The starting design was a 122-residue nanobody (VHH), modelled with all three of its CDR loops against a YcfA family protein.

Target sequence: MVTRDFSGYDVMKVLVNKGNFERTRVRGDHVRLEWVHPDGSDVETRHVTVPLHDRVRVGTLRQIAENAGAKEFDAFCRWVDRNR

Starting nanobody sequence: ELQLVESGGGLVQAGGSLTVSCAASGRTIRGYYMAWSRQAPGKERELVAGIYSSGSTDYADTVKGRFTISRDNAKNTLYLQMNSLKPEDTAMYYCAATTGISPELYSESWYWGQGTQVTVSG

A model of the two together, with the target as the first chain:
């Protein structure tokens, strides 16, 4: 079974350390992450906002996965779990 | 357009070592997740090793401790050092690259090389 129980810190760290996202802004308890296509920002850019809570709600986690480019939510959760 | 060309395959005795290389052109590999996959006759292609842009690595359980993936972004080249080779390592080895986060997240575009044959006898 795939866990969906992650802190925002877990999610942010995996996206930064493994997902090639960069922190661009912190506002309150949210961090904004940006991924830029290696061939340039005019090709593609992705933006993700991660709430740095002890537990990210599943609906928010689904939005994070989609914005990060995940095709399937369970695949995203397995990836985060393996790399946290 | 990123193009990938593998080299260094060949025939090697069981217990031996071999390094395969993947030369990239058209684009820098910096920022790409790079991987080696292999396909033996009659089998499905399997991911053998992957390396993130950050340098972090993943390995299939069947090759852990024996294979080492590495990248040289300045030379635009990916490597796979294979030690303690076994006959079951015999396969066509493919270099692969994606801008996706990881193989689990189904990157829309994978670049593939044509492969280099590794044959382990003995």
């Amino acid at each position: 079974m795939v866990t969906r129980d992650f802190s925002g810190y877990d999610v942010m760290k995996v996206l930064v350390n493994k997902g090639n996202f960069e922190r661009t802004r912190v506002r309150g308890d949210h961090v904004r992450l940006e991924w830029v296509h290696p061939d340039g920002s005019d090709v593609e850019t992705r933006h993700v906002t991660v709430p740095l809570h002890d537990r990210v709600r599943v609906g928010t986690l689904r939005q994070i996965a989609e914005n990060a480019g995940a095709k399937e939510f369970d695949a995203f959760c397995r990836w985060v779990d393996r790399n946290r | 357009e990123l193009q990938l060309v593998e080299s260094g395959g060949g025939l090697v005795q069981a217990g031996g070592s071999l390094t395969v290389s993947c030369a990239a052109s058209g684009r820098t590999i910096r920022g790409y997740y790079m991987a080696w996959s292999r396909q033996a006759p009659g089998k499905e292609r399997e991911l053998v090793a992957g390396i993130y842009s950050s340098g972090s690595t993943d390995y299939a359980d069947t090759v852990k401790g024996r294979f080492t993936i590495s990248r040289d972004n300045a030379k635009n080249t990916l490597y796979l050092q294979m030690n303690s080779l076994k006959p079951e390592d015999t396969a066509m080895y493919y270099c692969a690259a994606t801008t996706g986060i990881s193989p689990e997240l189904y990157s829309e575009s994978w670049y593939w090389g044509q492969g280099t044959q590794v044959t382990v006898s003995g």

All structures and binding effects described here were computed, and none was measured. Residues are numbered sequentially along each chain, not by an antibody scheme.

In CDR1, R27 formed a salt bridge with target D39, while Y32 hydrogen-bonded to that aspartate and rested on target P38. In CDR2, Y52 and S56 lay against target K18, Y52 hydrogen-bonded to target W79, and S54 to the backbone of target N17. CDR3 supplied much of the nonpolar contact: T99 met target W35, H37 and P38, I101 met target G19, F21 and W79, and L105 met target A70, F76 and W79. Its glutamates E104 and E108 paired with target R82 and R46, respectively. Each trial placed a mutation in the template, meaning the best nanobody design up to that point.

In trial 1, S53Y was predicted to bind worse. The CDR2 serine had only grazed target N20, and the tyrosine variant could not be placed reliably on the target. There may have been too little room for an aromatic ring, although no contacts were available to confirm this.

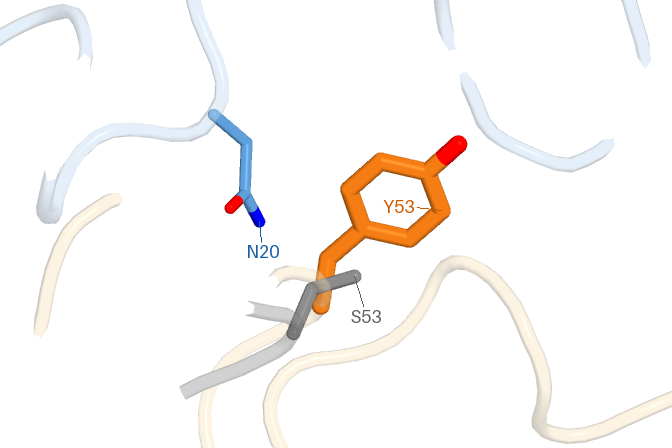
S53Y beside target N20, with the old side chain in gray, the new one in orange and the target in blue. In every panel, a dashed line is a polar contact in that particular model; the discussion ignores those that don't recur across predictions.

Trial 2, R27N, left predicted affinity about the same. Asparagine lacks the charge that paired the CDR1 arginine with target D39, suggesting that this salt bridge was dispensable. The variant's position on the target was uncertain, however.

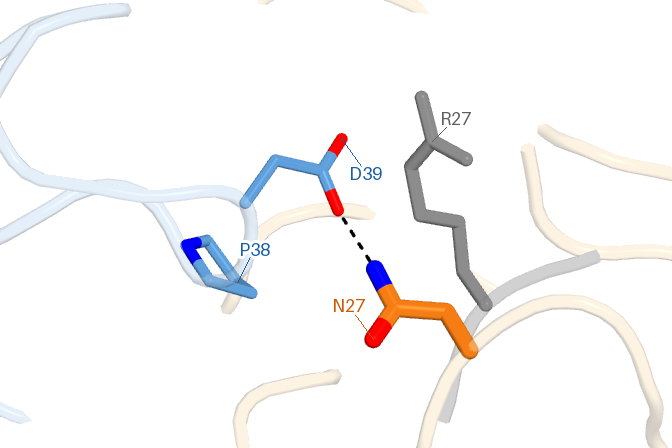
R27N with target P38 and D39.

In trial 3, S53N was predicted to be harmless. Like serine, the modestly sized, polar asparagine made only marginal contact with target N20, and the template was unchanged.

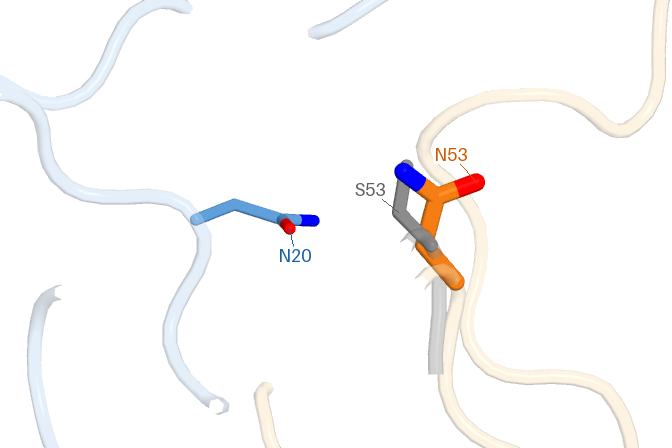
S53N next to target N20.

R30K, in trial 4, was expected neither to help nor to hurt. Both basic side chains merely brushed target P38 from CDR1. A new contact between binder E104 and target A75 brought no evident benefit.

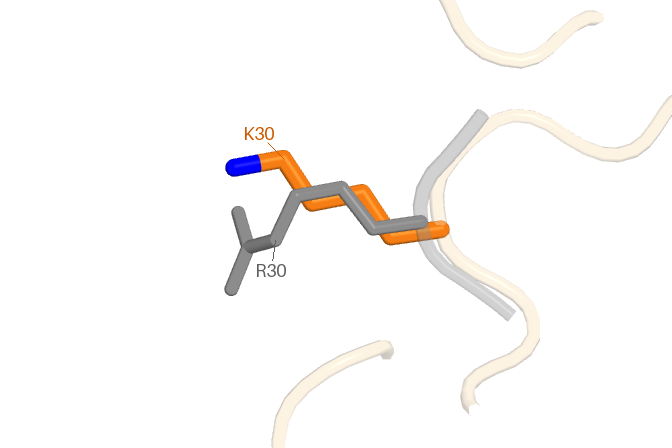
R30K, with no target residue near enough to be drawn.

Trial 5 introduced T99V, which was predicted to bind about as well as the template. Valine has nearly the shape of threonine and kept the CDR3 contacts with target W35, H37 and P38, so the hydroxyl appeared unnecessary.

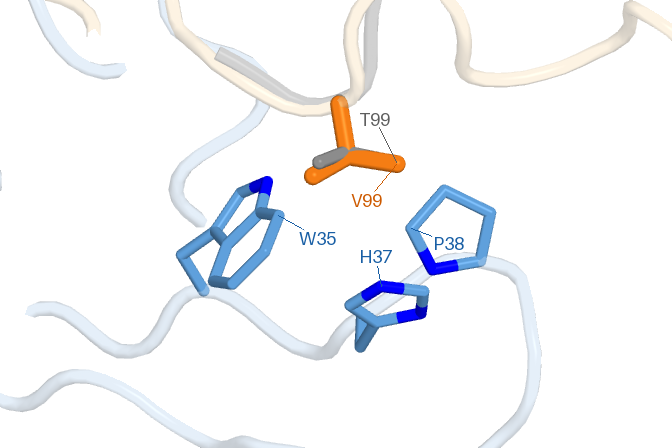
T99V against target W35, H37 and P38.

With R27S in trial 6, predicted affinity was essentially unchanged. Serine offered target D39 a hydrogen bond in place of the salt bridge, again suggesting that a positive charge was optional here. The starting design remained the template.

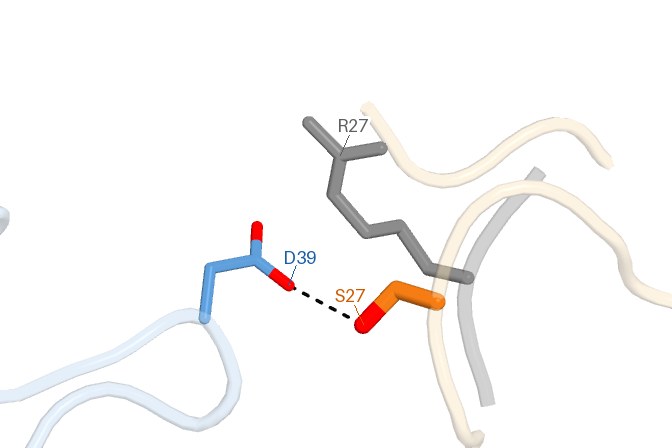
R27S beside target D39.

In trial 7, I101P was expected to give a stronger binder. The CDR3 isoleucine had touched target G19, F21 and W79; proline kept G19 and exchanged the others for target W35, while binder E104 gained contact with target A75. Proline rings often sit well against aromatic side chains and also restrict a loop's backbone, and either property may have contributed. The mutation was carried forward.

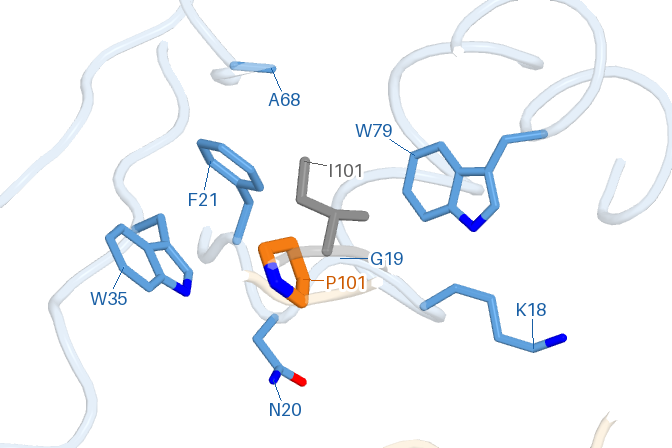
I101P among target residues including G19, F21, W35 and W79.

Trial 8, T99K, was predicted to be harmful. In the new template threonine lay against target H37, whereas lysine yielded no dependable model of the complex. Since valine had been tolerated, the added length or charge was a plausible cause.

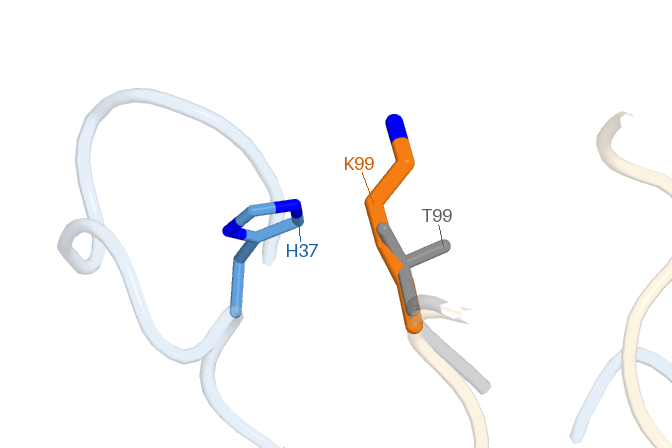
T99K near target H37.

Predicted affinity was higher with Y106F in trial 9. The CDR3 tyrosine had only skimmed target R46 and G69, but phenylalanine settled against target A68, G69, A70, F76 and W79. Removing the hydroxyl may have eased entry into this largely nonpolar patch.

The nanobody also shifted, so the benefit may not have been purely local. Its R27 gained a hydrogen bond to the backbone of target D39, the S53 backbone bonded to target N20, and S54 came against target N17. Binder Y52 lost its bond to target W79, and E104 its contact with target A75. Y106F joined I101P in the template.

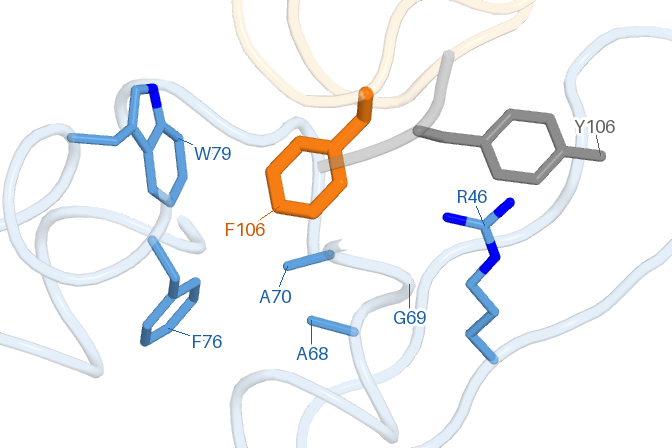
Y106F with target R46, A68, G69, A70, F76 and W79.

In trial 10, G31R was predicted to bind far better. The CDR1 glycine had hydrogen-bonded to target N20 through its backbone. Arginine preserved that bond and laid its long side chain against target V36 and P38, while binder Y32 gained a hydrogen bond to the P38 backbone. The arginine formed no salt bridge, so the gain probably reflected fuller coverage of this surface. G31R was added to the template.

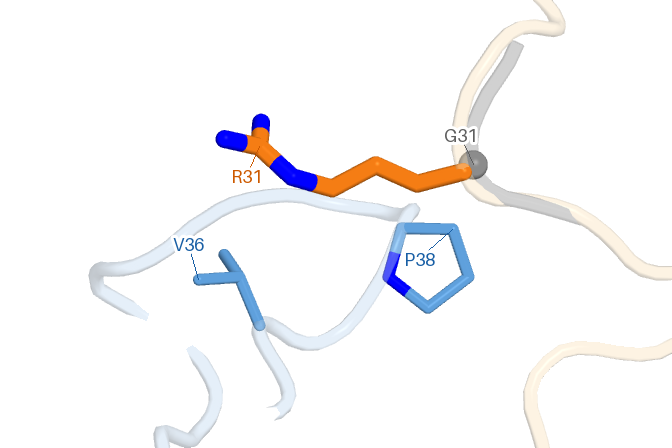
G31R against target V36 and P38.

Trial 11 repeated R27N on the updated template, and the mutation was predicted to be harmless. Arginine's salt bridge and other contacts with target D39 gave way to a hydrogen bond from asparagine to the backbone of target P38. This target loop seemed to accept several polar partners, and R27 was retained.

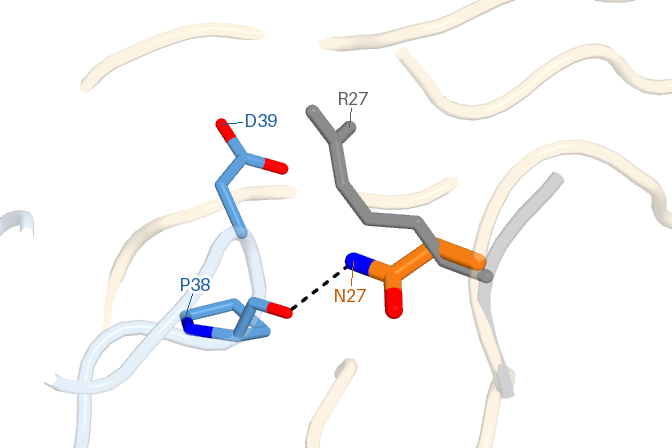
R27N alongside target P38 and D39.

T99M, in trial 12, was expected to hurt. Methionine touched target H37 just as threonine had, and binder S53 gained contact with target N20, so the contacts did not explain the result. Taken with valine and lysine, it suggested a preference for a short, branched side chain.

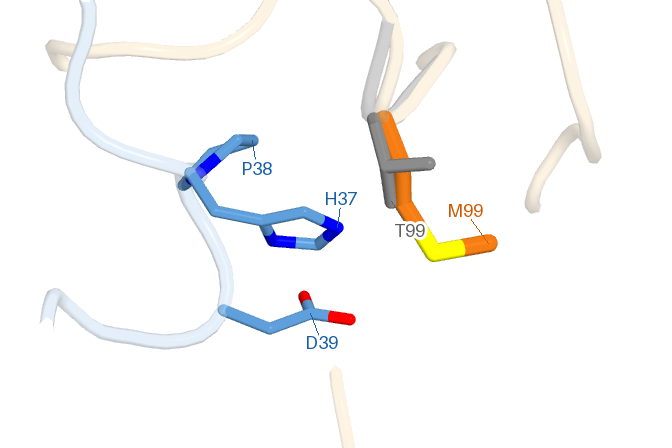
T99M with target H37, P38 and D39.

In trial 13, S54G made no appreciable difference to predicted affinity. Glycine gave up the serine's hydrogen bond and contact with target N17, and binder S56 no longer lay against target K18, while S53 gained contact with target N20. The losses were apparently minor or offset, and the mutation was not kept.

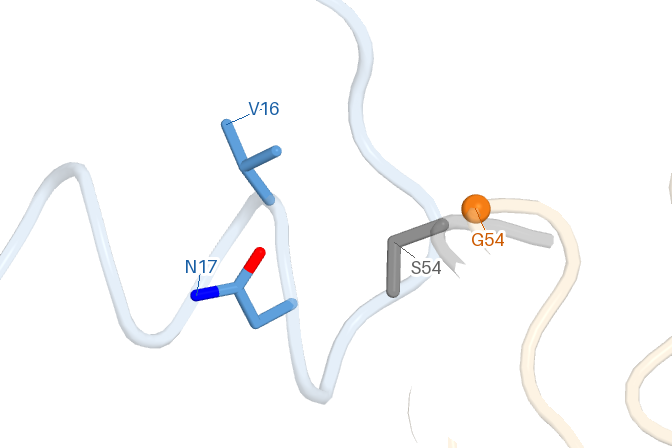
S54G near target V16 and N17.

Trial 14, R31F, was expected to produce a far weaker binder. Phenylalanine still met target P38 but lost both the contact with target V36 and the backbone hydrogen bond to target N20. Binder S54 also ceased to rest against target N17. A rigid ring probably could not follow the path of the flexible arginine.

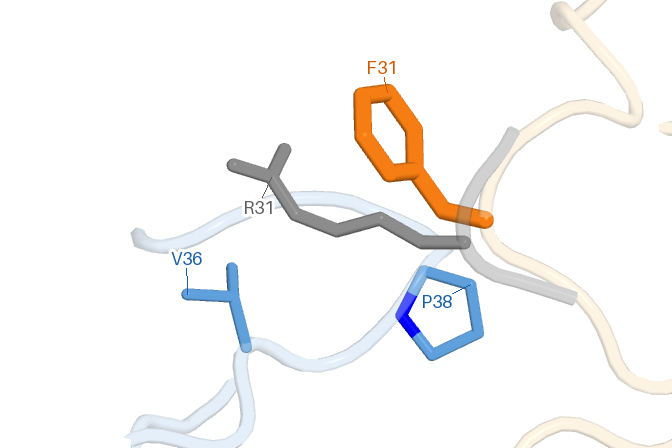
R31F beside target V36 and P38.

In trial 15, F106K was predicted to be neutral. Lysine lost target A68 and W79 but stayed against G69 and A70, reached target K71, and hydrogen-bonded through its backbone to target R46 and G69. Contacts also rearranged elsewhere: binder R31, for example, traded its packing against target V36 for a hydrogen bond to that residue's backbone, and binder R30 lost a salt bridge that it made with target E22 in the template. Gains and losses appeared to balance, implying that engaging this target loop mattered more than aromaticity. F106 stayed.

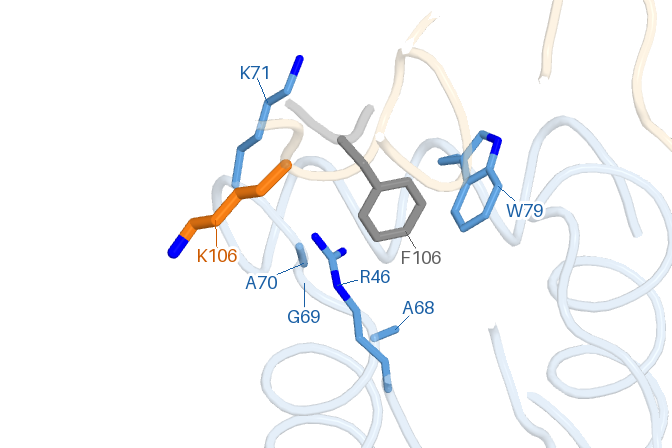
F106K with target R46, A68, G69, A70, K71 and W79.

Predicted affinity was much lower with Y52L in trial 16. The CDR2 tyrosine had leaned on target K18, whereas leucine touched the whole target stretch from N17 to N20. Meanwhile CDR1 lost the R30 salt bridge to target E22 and the hydrogen bonds from R27 and Y32 to the target backbone at D39 and P38. The tyrosine may therefore have held the nanobody in an orientation that suited CDR1.

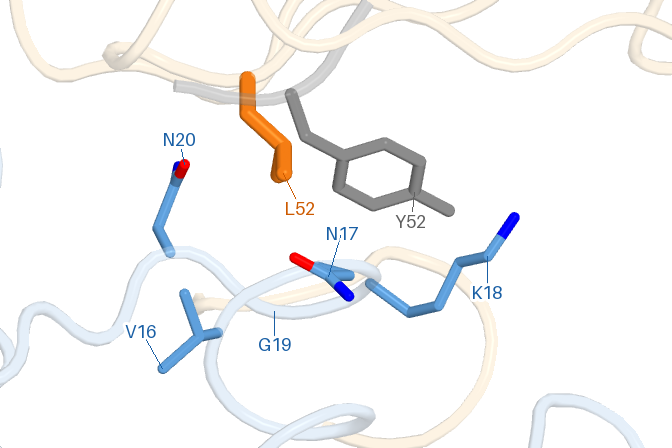
Y52L along target V16, N17, K18, G19 and N20.

In trial 17, R31I was predicted to bind worse. Isoleucine kept the backbone bond to target N20 and the contact with target P38 but did not reach target V36. Keeping that bond may explain why it cost less than phenylalanine, while the missing V36 contact again pointed to the value of arginine's reach.

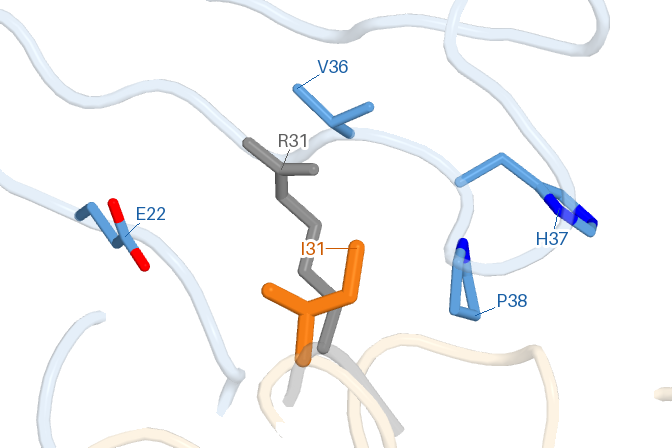
R31I with target E22, V36, H37 and P38.

Y33N, in trial 18, was predicted to be harmful. Neither residue made more than glancing contact with target N20 from CDR1, but binder P101 lost its contact with target W35. The tyrosine may have acted indirectly, by supporting CDR3.

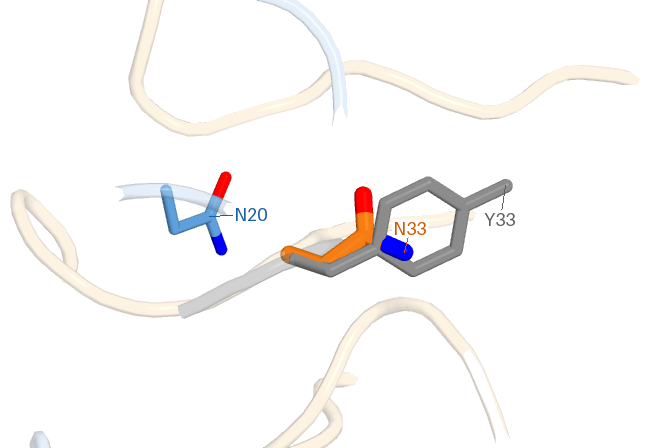
Y33N near target N20.

The best design overall carried G31R, I101P and Y106F. It was predicted to bind far better than the starting nanobody, and its interface was modelled with confidence.

Final nanobody sequence: ELQLVESGGGLVQAGGSLTVSCAASGRTIRRYYMAWSRQAPGKERELVAGIYSSGSTDYADTVKGRFTISRDNAKNTLYLQMNSLKPEDTAMYYCAATTGPSPELFSESWYWGQGTQVTVSG

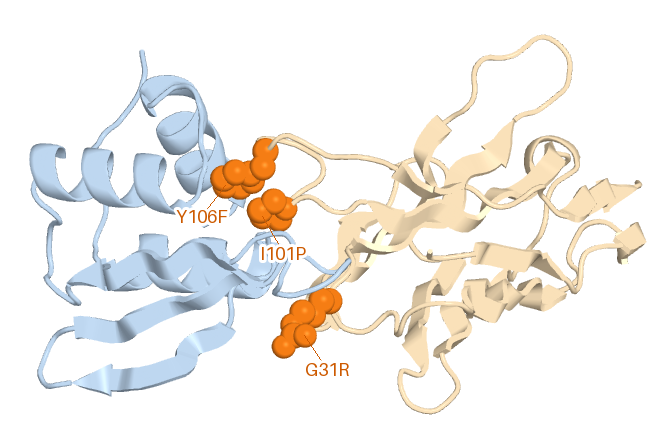
The whole final complex, with the target in pale blue, the nanobody in pale orange and the side chains changed by G31R, I101P and Y106F as orange spheres.

Taken together, the predictions favored a binder that covered target V36 and P38 with arginine at position 31, met target G19 and W35 with proline at 101, and engaged the target loop at G69 and A70 from position 106, where phenylalanine and lysine served about equally. They also favored keeping tyrosine at binder position 52, against target K18, and at 33, despite its slight direct contact, along with a compact threonine or valine at 99 beside target H37. Binder Y32, E104 and L105 remained in contact with the target but were never mutated, so their importance was untested.

Binder positions 27, 30, 53 and 54 tolerated the polar or small replacements tried, without predicted gain. The changes to avoid were a bulky ring at 53, long side chains at 99, phenylalanine or isoleucine in place of R31, leucine at 52 and asparagine at 33. Extra local contacts did not ensure higher predicted affinity when a neighbouring loop lost its own.